An arginine sits on a loop just ahead of a short strand in dynein light chain from Digenea, offering a binder both a positive charge and a long flank to lie against. Beside that strand runs a helix bearing glutamates and a tyrosine. The binder is an antibody Fv directed at this surface. Every structure here is computed, and every verdict on binding is a prediction rather than a measurement.

The target sequence is: MLSSTEKSKRPTEKRAVIKNADMHSEVQEDAVQIAAYALERFHIEKDIAAHLKKEFDRKHGPTWHCVIGKNFGSYVTHETGNFIYFYLQDRAILLFKSG

The starting binder is: VH: QVQLQESGPGLVKPSETLSLTCTVSGGSINDIKYYWGWIRQPPGKGLEWIGSIYVTGRTDYNPSLKSRVTISVDTSKNQFSLKMNSMTAADTAVYYCAREKLLWILGEEVIPTFSIDYWGQGTLVTVSS VL: QSALTQPPSVSGAPGQRVAISCTGSSAITRNGFIVHWYQQLPRTAPKLLIYGNDRRPSGVPDRFSGSQSGTSASLVITGLQPEDEADYFCQSLDLDTDELVFGTGTKVTVL

Modelled complex:
């Protein structure tokens, strides 16, 4: 068994599983792309969530909310067409527009 | 309007190190959507990915070349570079720098991929004994 | 190893339709299979032709189209023109290893 520096992450860790979405497909793809960057760049869940919320406010208008964690329940109200809940790597990510 | 331009020597002696630089204009090397890569093509043959670097400093290398390849970035010059040690005649090829666009494609799941949306013009590197 | 296999050559007369296959090994396809296509005119760098299986960049004629099903992807050229004579490569990402993988290449000859 060779030991290179670090094995690639498992396939399920390199993809997003959309659990629930009311959002256009290209915006869903954007949400996943920004989340993937934030997970690589930041170490604290608060900073990851802040980055994702701020980028979505900038690109899609305020007001977005983001929750990130490994295990949480949620129940929220969102503007039509502006909700996504997905898993990426070892995190559940809730992103929605309300306000 | 992004342009990529390779620079470096066209002739390298066996066992020596190849050093190439790619200058990026019309865009920022720090954009989170892009990886920056090197690809080579031996004359009359197919394309071989050498490796890539990301804005965070993460590198990914072709396993067959990894032991002798280093890719680095100089953000102040908007450039990235390739060093390849221990060159042999088998390494004679056209070397391309490339912009690899990270895409997340929605299907049954959302999965990542890379397309190369800009290529440099290529530079022939001959390894001659 | 040829994780993405293409026929070495295809040919057609001007105005005809040609198709180029790109067949992936189980390693490249089992975790999702997304294919990009490049055109390489003689003595030039490759150029992105189709990405994301079927998406066409701005400036690429609509006679070029792509599709993917199962372990195979296809590039179709309709209304074949003399300037389409080139090498064509598919490319994908190995999700297990993070390697960019190119197909074996197909030379299109316009008769």
């Amino acid at each position: 068994m060779l030991s290179s520096t670090e094995k690639s992450k498992r396939p399920t860790e390199k993809r997003a599983v959309i659990k629930n979405a009311d959002m256009h497909s290209e915006v869903q793809e954007d949400a996943v792309q920004i989340a993937a960057y934030a997970l690589e760049r930041f170490h604290i869940e608060k900073d990851i969530a802040a980055h994702l919320k701020k980028e979505f406010d900038r690109k899609h208008g305020p007001t977005w909310h983001c929750v990130i964690g490994k295990n949480f329940g949620s129940y929220v109200t969102h503007e039509t067409g502006n909700f996504i809940y997905f898993y990426l790597q070892d995190r559940a990510i809730l992103l929605f527009k309300s306000g | 309007q992004v342009q990529l331009q390779e620079s470096g020597p066209g002739l390298v002696k066996p066992s020596e190190t190849l050093s190439l630089t790619c200058t990026v204009s019309g865009g920022s090397i720090n954009d989170i959507k892009y990886y920056w890569g090197w690809i080579r093509q031996p004359p009359g043959k197919g394309l071989e990915w050498i490796g890539s670097i990301y804005v965070t400093g993460r590198t990914d290398y072709n396993p067959s070349l990894k032991s002798r390849v280093t890719i680095s970035v100089d953000t102040s010059k908007n450039q990235f570079s390739l060093k390849m040690n221990s060159m042999t005649a088998a390494d004679t090829a056209v070397y391309y720098c490339a912009r690899e666009k990270l895409l997340w494609i929605l299907g049954e799941e959302v999965i990542p991929t890379f397309s190369i949306d800009y290529w440099g013009q290529g530079t022939l590197v001959t390894v001659s004994s | 190893q040829s994780a993405l296999t293409q026929p070495p050559s295809v040919s057609g007369a001007p105005g005809q339709r040609v198709a180029i296959s790109c067949t992936g090994s189980s390693a490249i396809t089992r975790n999702g299979f997304i294919v990009h296509w490049y055109q390489q005119l003689p003595r030039t760098a490759p150029k992105l032709l189709i990405y994301g299986n079927d998406r066409r960049p701005s400036g690429v004629p609509d006679r070029f189209s792509g599709s993917q099903s199962g372990t195979s992807a296809s590039l179709v050229i309709t209304g074949l023109q003399p300037e389409d004579e080139a090498d064509y490569f598919c490319q994908s990402l190995d999700l297990d290893t993070d390697e960019l993988v190119f197909g074996t290449g197909t030379k299109v000859t316009v008769l």

Binder residues carry H: or L: for the heavy or light chain and are numbered sequentially along each chain, not by an antibody scheme. Target residues have no prefix.

Initially, CDR-H3 spans the site. H:W104 lies between the K14–R15 loop and the helix, H:E109 forms a salt bridge with R15, and H:V110 makes a backbone hydrogen bond with A16. H:I32 rests on Y37, while L:D98 pairs with K14 and L:R55 with E29. Each mutant is built from, and compared with, the best design so far, called the incumbent.

The H:I32→H, L:R55→S mutant is predicted to engage the target less strongly than the incumbent. Histidine still lies against Y37, but serine gives up the salt bridge to E29, and H:L106 loses its backbone hydrogen bond to that glutamate. Leaving E29 without these partners is a plausible cost, though the histidine may contribute.

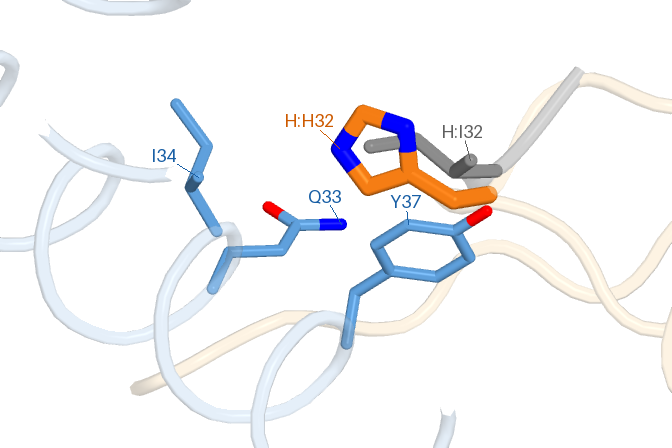
H:I32→H near Q33, I34 and Y37, with the old side chain gray, the new one orange and target residues blue. Each close-up shows one of several predicted models, with close polar atoms joined by dashes; a bond that most other predictions lack is treated as absent in the text.

Incorporating H:I32→V and H:I105→R is expected to reduce affinity. Valine keeps the Y37 contact, and arginine, like the isoleucine before it, only grazes E29, so opposite charges yield no salt bridge. H:L102 even gains a backbone hydrogen bond to Q33. The contacts do not explain the decline.

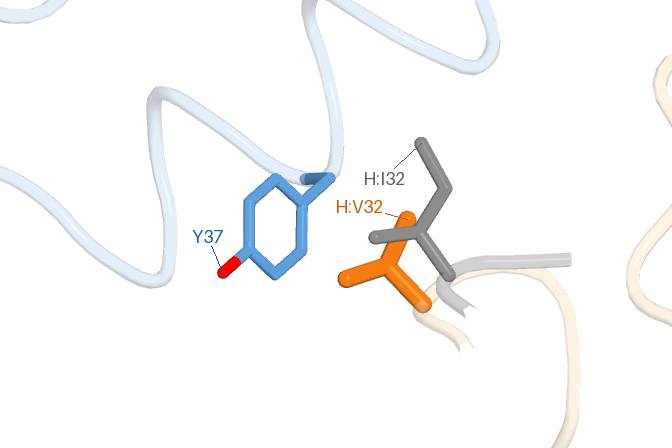
H:I32→V beside Y37.

With H:W104→Y, H:S115→D and L:L95→N, the modelled interaction loses a great deal of strength, and no reliable pose emerges. The tryptophan had touched K14, R15, V32, Q33, A36 and L88, a surface that the smaller tyrosine may be unable to cover. However, H:S115 made no lasting contact and L:L95 only brushed K14 and R15, and replacing either could still disturb the loops.

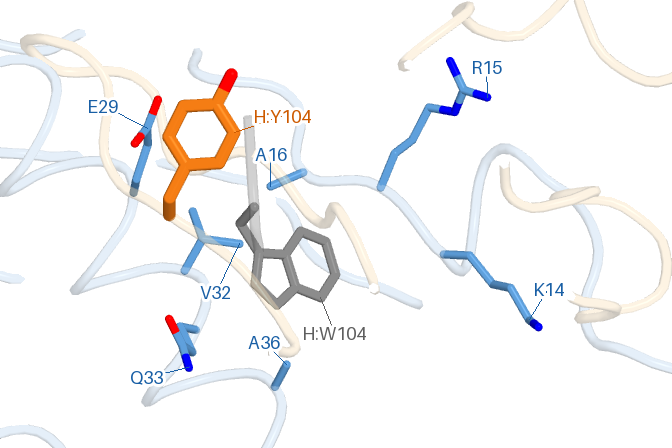
H:W104→Y laid onto the earlier design's pose, among K14, R15, A16, E29, V32, Q33 and A36.

In this model, H:L102→F with H:I105→F appears to leave the binder worse at binding. H:F102 makes a backbone hydrogen bond to Q33, which needs no aromatic ring, and H:F105 loses the faint E29 contact. Neither ring finds a surface to cover, so the added bulk may simply burden CDR-H3.

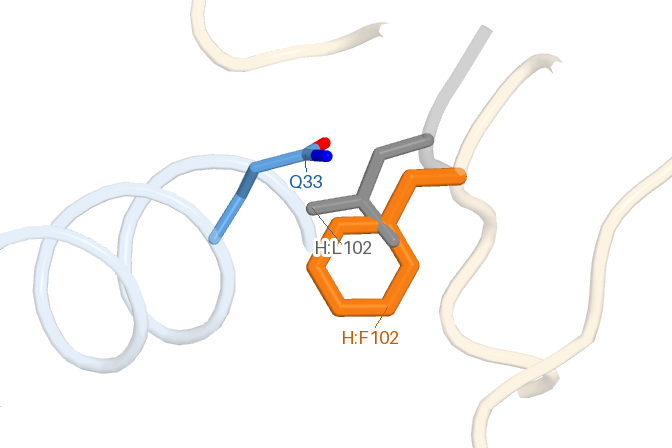
H:L102→F beside Q33.

In the H:Y54→H, H:I111→H mutant, the predicted interaction is weakened. The tyrosine lay against E40 and the isoleucine brushed R15, but neither histidine holds a contact. R15 also loses its packing with H:E109 and its hydrogen bond to the L:N31 backbone, suggesting a looser grip on the target loop.

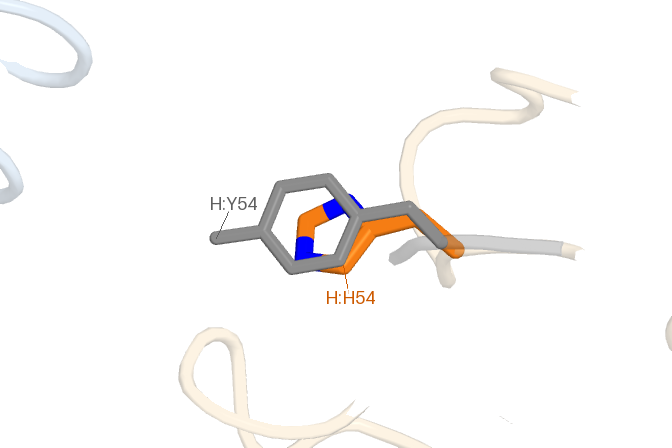
H:Y54→H, with the old binder laid onto the new pose and no target residue close enough to draw.

It seems from the prediction that H:I32→V with L:G32→D binds about as strongly as the incumbent. Valine now only skims Y37, and the aspartate forms no salt bridge with R15, which the glycine had brushed. L:N31 trades its backbone hydrogen bond to R15 for a different hydrogen bond to the same residue. Valine's tolerance here hints that H:I105→R was the costlier part of the earlier pair.

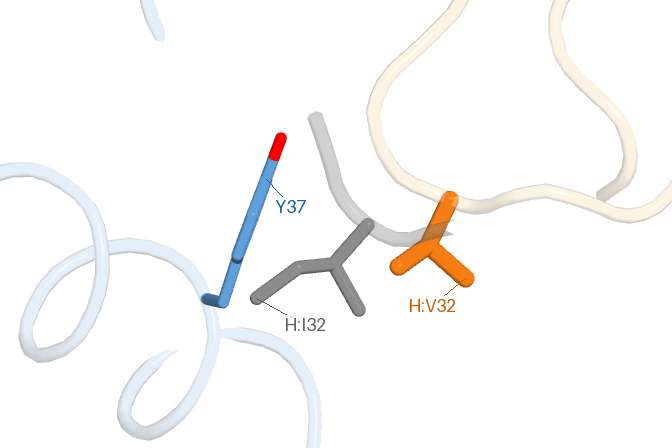
H:I32→V next to Y37.

The H:K33→S, H:Y54→L mutant is computed to engage the target about as well as the incumbent, in a shifted pose. Serine grazes Y37 where lysine grazed Q33, and leucine leaves E40. H:I32 reaches E40 instead, and H:D60 pairs with R10, while the backbone bond from H:V110 to A16 disappears. Gains and losses may roughly cancel.

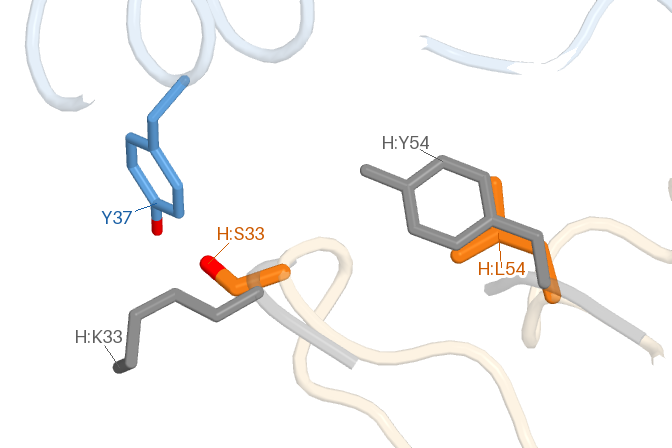
H:Y54→L and H:K33→S near Y37, with the old binder laid onto the new pose.

Incorporating H:I32→M, H:Y35→H and L:T97→V is predicted to boost affinity, and this mutant becomes the incumbent. Methionine preserves the nonpolar contact with Y37, histidine drops a marginal contact with E40, and L:97 stays clear of the target. The visible gain is elsewhere, in a backbone hydrogen bond from L:L95 to K14. The loops may settle more favorably, but no single mutation can be credited.

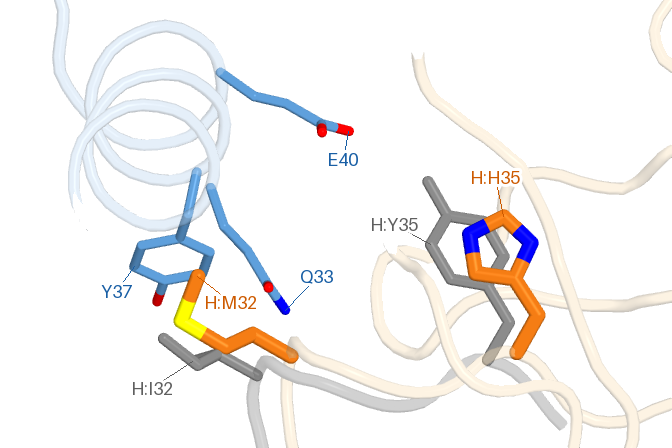
H:I32→M and H:Y35→H near Q33, Y37 and E40.

With H:T56→S, H:R58→W and H:L102→F, the modelled interaction loses strength against the incumbent. Serine gives up a light touch on E40, tryptophan finds R10 where arginine had no regular partner, and phenylalanine adds P11 while keeping the backbone bond to Q33. The pose shifts, and the H:E109 salt bridge to R15 breaks. The new peripheral contacts apparently fail to repay that loss.

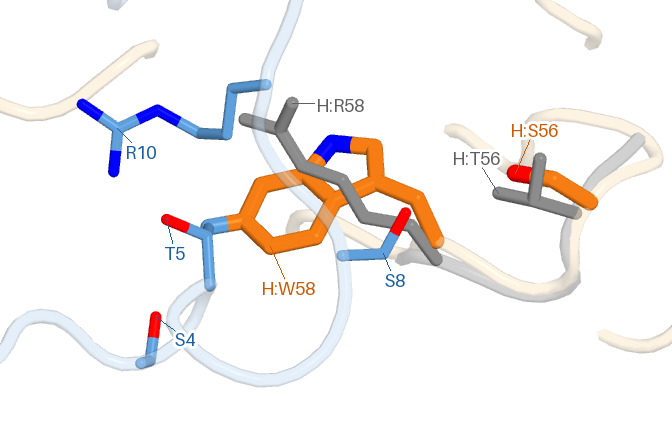
H:R58→W and H:T56→S near S4, T5, S8 and R10, with the old binder laid onto the new pose.

In this model, H:D31→S with H:M32→I appears to make the binder better at binding, so both are carried forward. H:31 has no lasting contact in either form, but the restored isoleucine covers I34 as well as Y37. H:Y54, H:V55 and H:T56 also close around Y37. Burying this ring plausibly outweighs the loss of H:W104's contacts with K14 and R15 and of H:L106's hydrogen bond to E29.

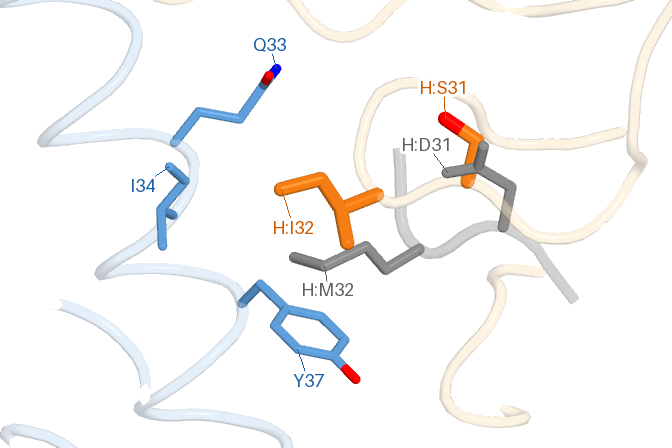
H:M32→I and H:D31→S near Q33, I34 and Y37.

In the H:Y54→W, L:R55→W, L:L95→N mutant, the predicted interaction is greatly weakened. H:W54 retains Y37 and E40, while L:W55 loses what has become a faint E29 contact. The sharpest change is at L:95, where leucine lay against P11, K14 and R15 and hydrogen-bonded to K14, whereas asparagine hardly reaches R15. Both large declines so far include L:L95→N, which makes it a suspect without isolating it.

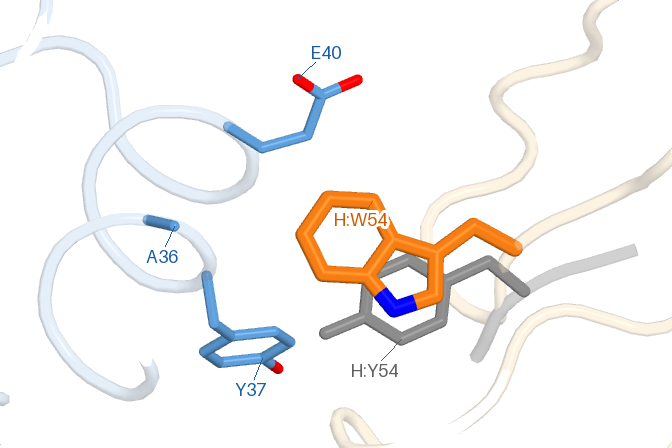
H:Y54→W beside A36, Y37 and E40.

The L:N31→Y, L:D98→G mutant seems, by computation, to bind less strongly than the incumbent. Tyrosine lies on R15 where asparagine lay on P11, and glycine cannot keep the salt bridge to K14. In the shifted pose, K14 also loses its hydrogen bond to L:L95 and sits near the like charge of H:R58. A lysine left so poorly partnered is a likely liability.

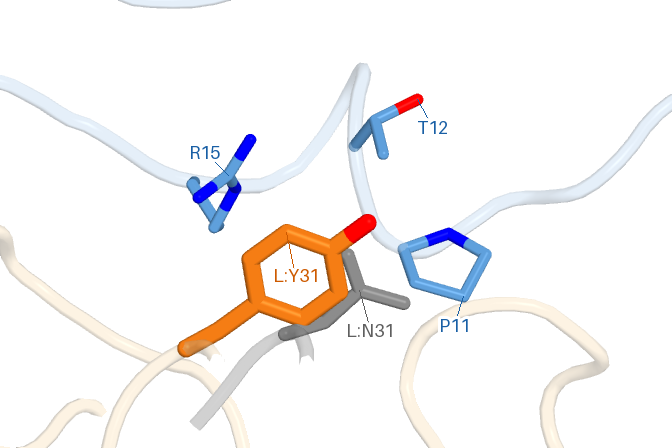
L:N31→Y near P11, T12 and R15.

The H:I111→T, H:F114→L mutant is predicted to engage the target more strongly, and becomes the incumbent. Threonine keeps isoleucine's branched shape and its contact with R15, and H:114 has no lasting target contact before or after. A more polar neighbor might suit the arginine, or leucine might seat the loop better, but the unchanged contacts leave the gain unexplained.

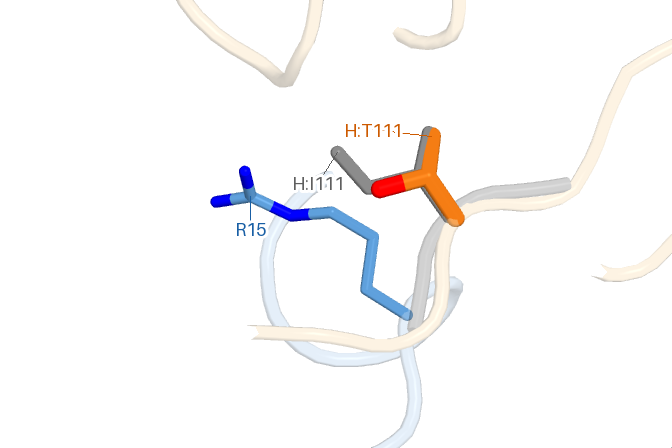
H:I111→T beside R15.

Incorporating H:I32→F, H:L102→V and H:V110→L is expected to lower affinity. Phenylalanine adds Q33 to its I34 and Y37 contacts, and leucine adds V32 while keeping its hold on the strand. Yet H:102 exchanges its backbone hydrogen bond to Q33 for simple packing, H:L106 leaves S25 and E29, and H:K33 approaches the like-charged K59. The larger side chains may displace as much as they add.

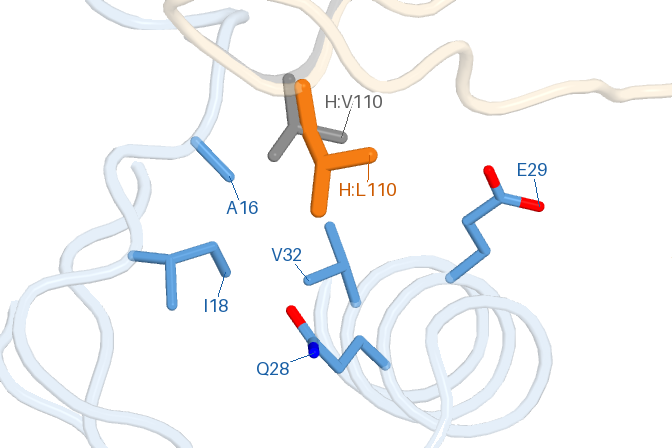
H:V110→L among A16, I18, Q28, E29 and V32.

With H:S31→D and H:K101→R, the modelled interaction keeps about the strength of the incumbent, which stays in place. Neither position holds a target contact before or after, and only L:N31's contact with P11 is lost. Since the aspartate returns without evident cost, its removal probably did not drive the earlier gain, unless the arginine compensates here.

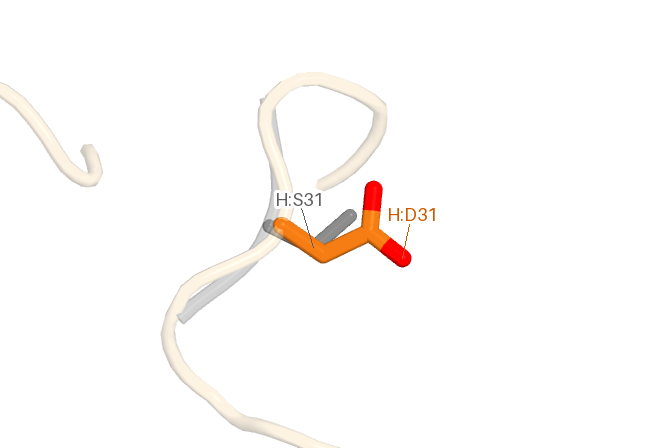
H:S31→D, with no target residue close enough to draw.

In this model, H:V110→F with L:D98→N appears to leave the binder no better or worse, and neither is kept. Phenylalanine preserves the hold on A16 and I18 and extends to Q28, E29 and V32, but H:L106 again leaves S25 and E29, as though the two compete for space. Asparagine replaces the K14 salt bridge with a hydrogen bond, so a neutral partner may suffice there.

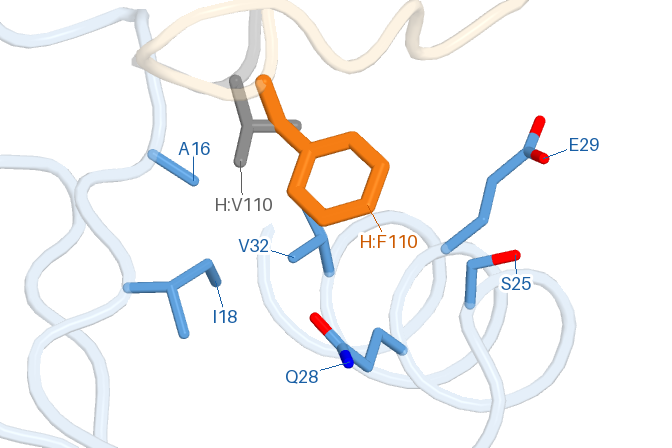
H:V110→F among A16, I18, S25, Q28, E29 and V32.

The best design overall is therefore the one completed by H:I111→T and H:F114→L, which also carries H:D31→S, H:Y35→H and L:T97→V. Its interface is confidently modelled, and it is predicted to bind far better than the starting design.

Its sequence is: VH: QVQLQESGPGLVKPSETLSLTCTVSGGSINSIKYHWGWIRQPPGKGLEWIGSIYVTGRTDYNPSLKSRVTISVDTSKNQFSLKMNSMTAADTAVYYCAREKLLWILGEEVTPTLSIDYWGQGTLVTVSS VL: QSALTQPPSVSGAPGQRVAISCTGSSAITRNGFIVHWYQQLPRTAPKLLIYGNDRRPSGVPDRFSGSQSGTSASLVITGLQPEDEADYFCQSLDLDVDELVFGTGTKVTVL

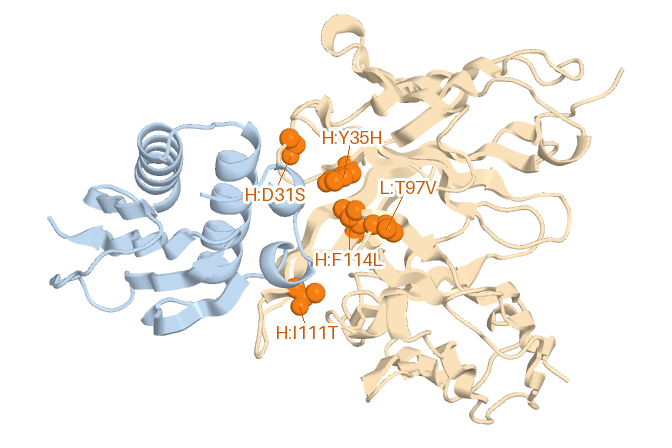
The whole final complex, with the target pale blue, the binder pale orange and side chains that differ from the start as orange spheres.

The predictions favor a binder that holds the target's loop, strand and helix together. At the loop, they favor an acid at H:109 for R15, a small branched residue at H:111, leucine at L:95, asparagine at L:31, and an acid or perhaps an amide at L:98 for K14. Along the strand, H:110 supplies a backbone bond to A16 and a nonpolar side chain for I18, with valine large enough. On the helix, they favor tryptophan at H:104 over V32, Q33 and A36, with leucines at H:102 and H:106. Y37 is best enclosed by H:I32, H:Y54, H:V55 and H:T56, while H:T56 and H:R58 give E40 a hydrogen bond and a salt bridge.

The changes to avoid, with the caution that none was tested alone, are shrinking H:W104, making L:L95 polar, leaving K14 or R15 without a partner, and adding bulk at H:102 or H:105. Mutants with new aromatic rings never improve the predicted binding. The modelled gains come instead with modest substitutions, mostly at positions off the target surface, that leave the main contacting side chains in place.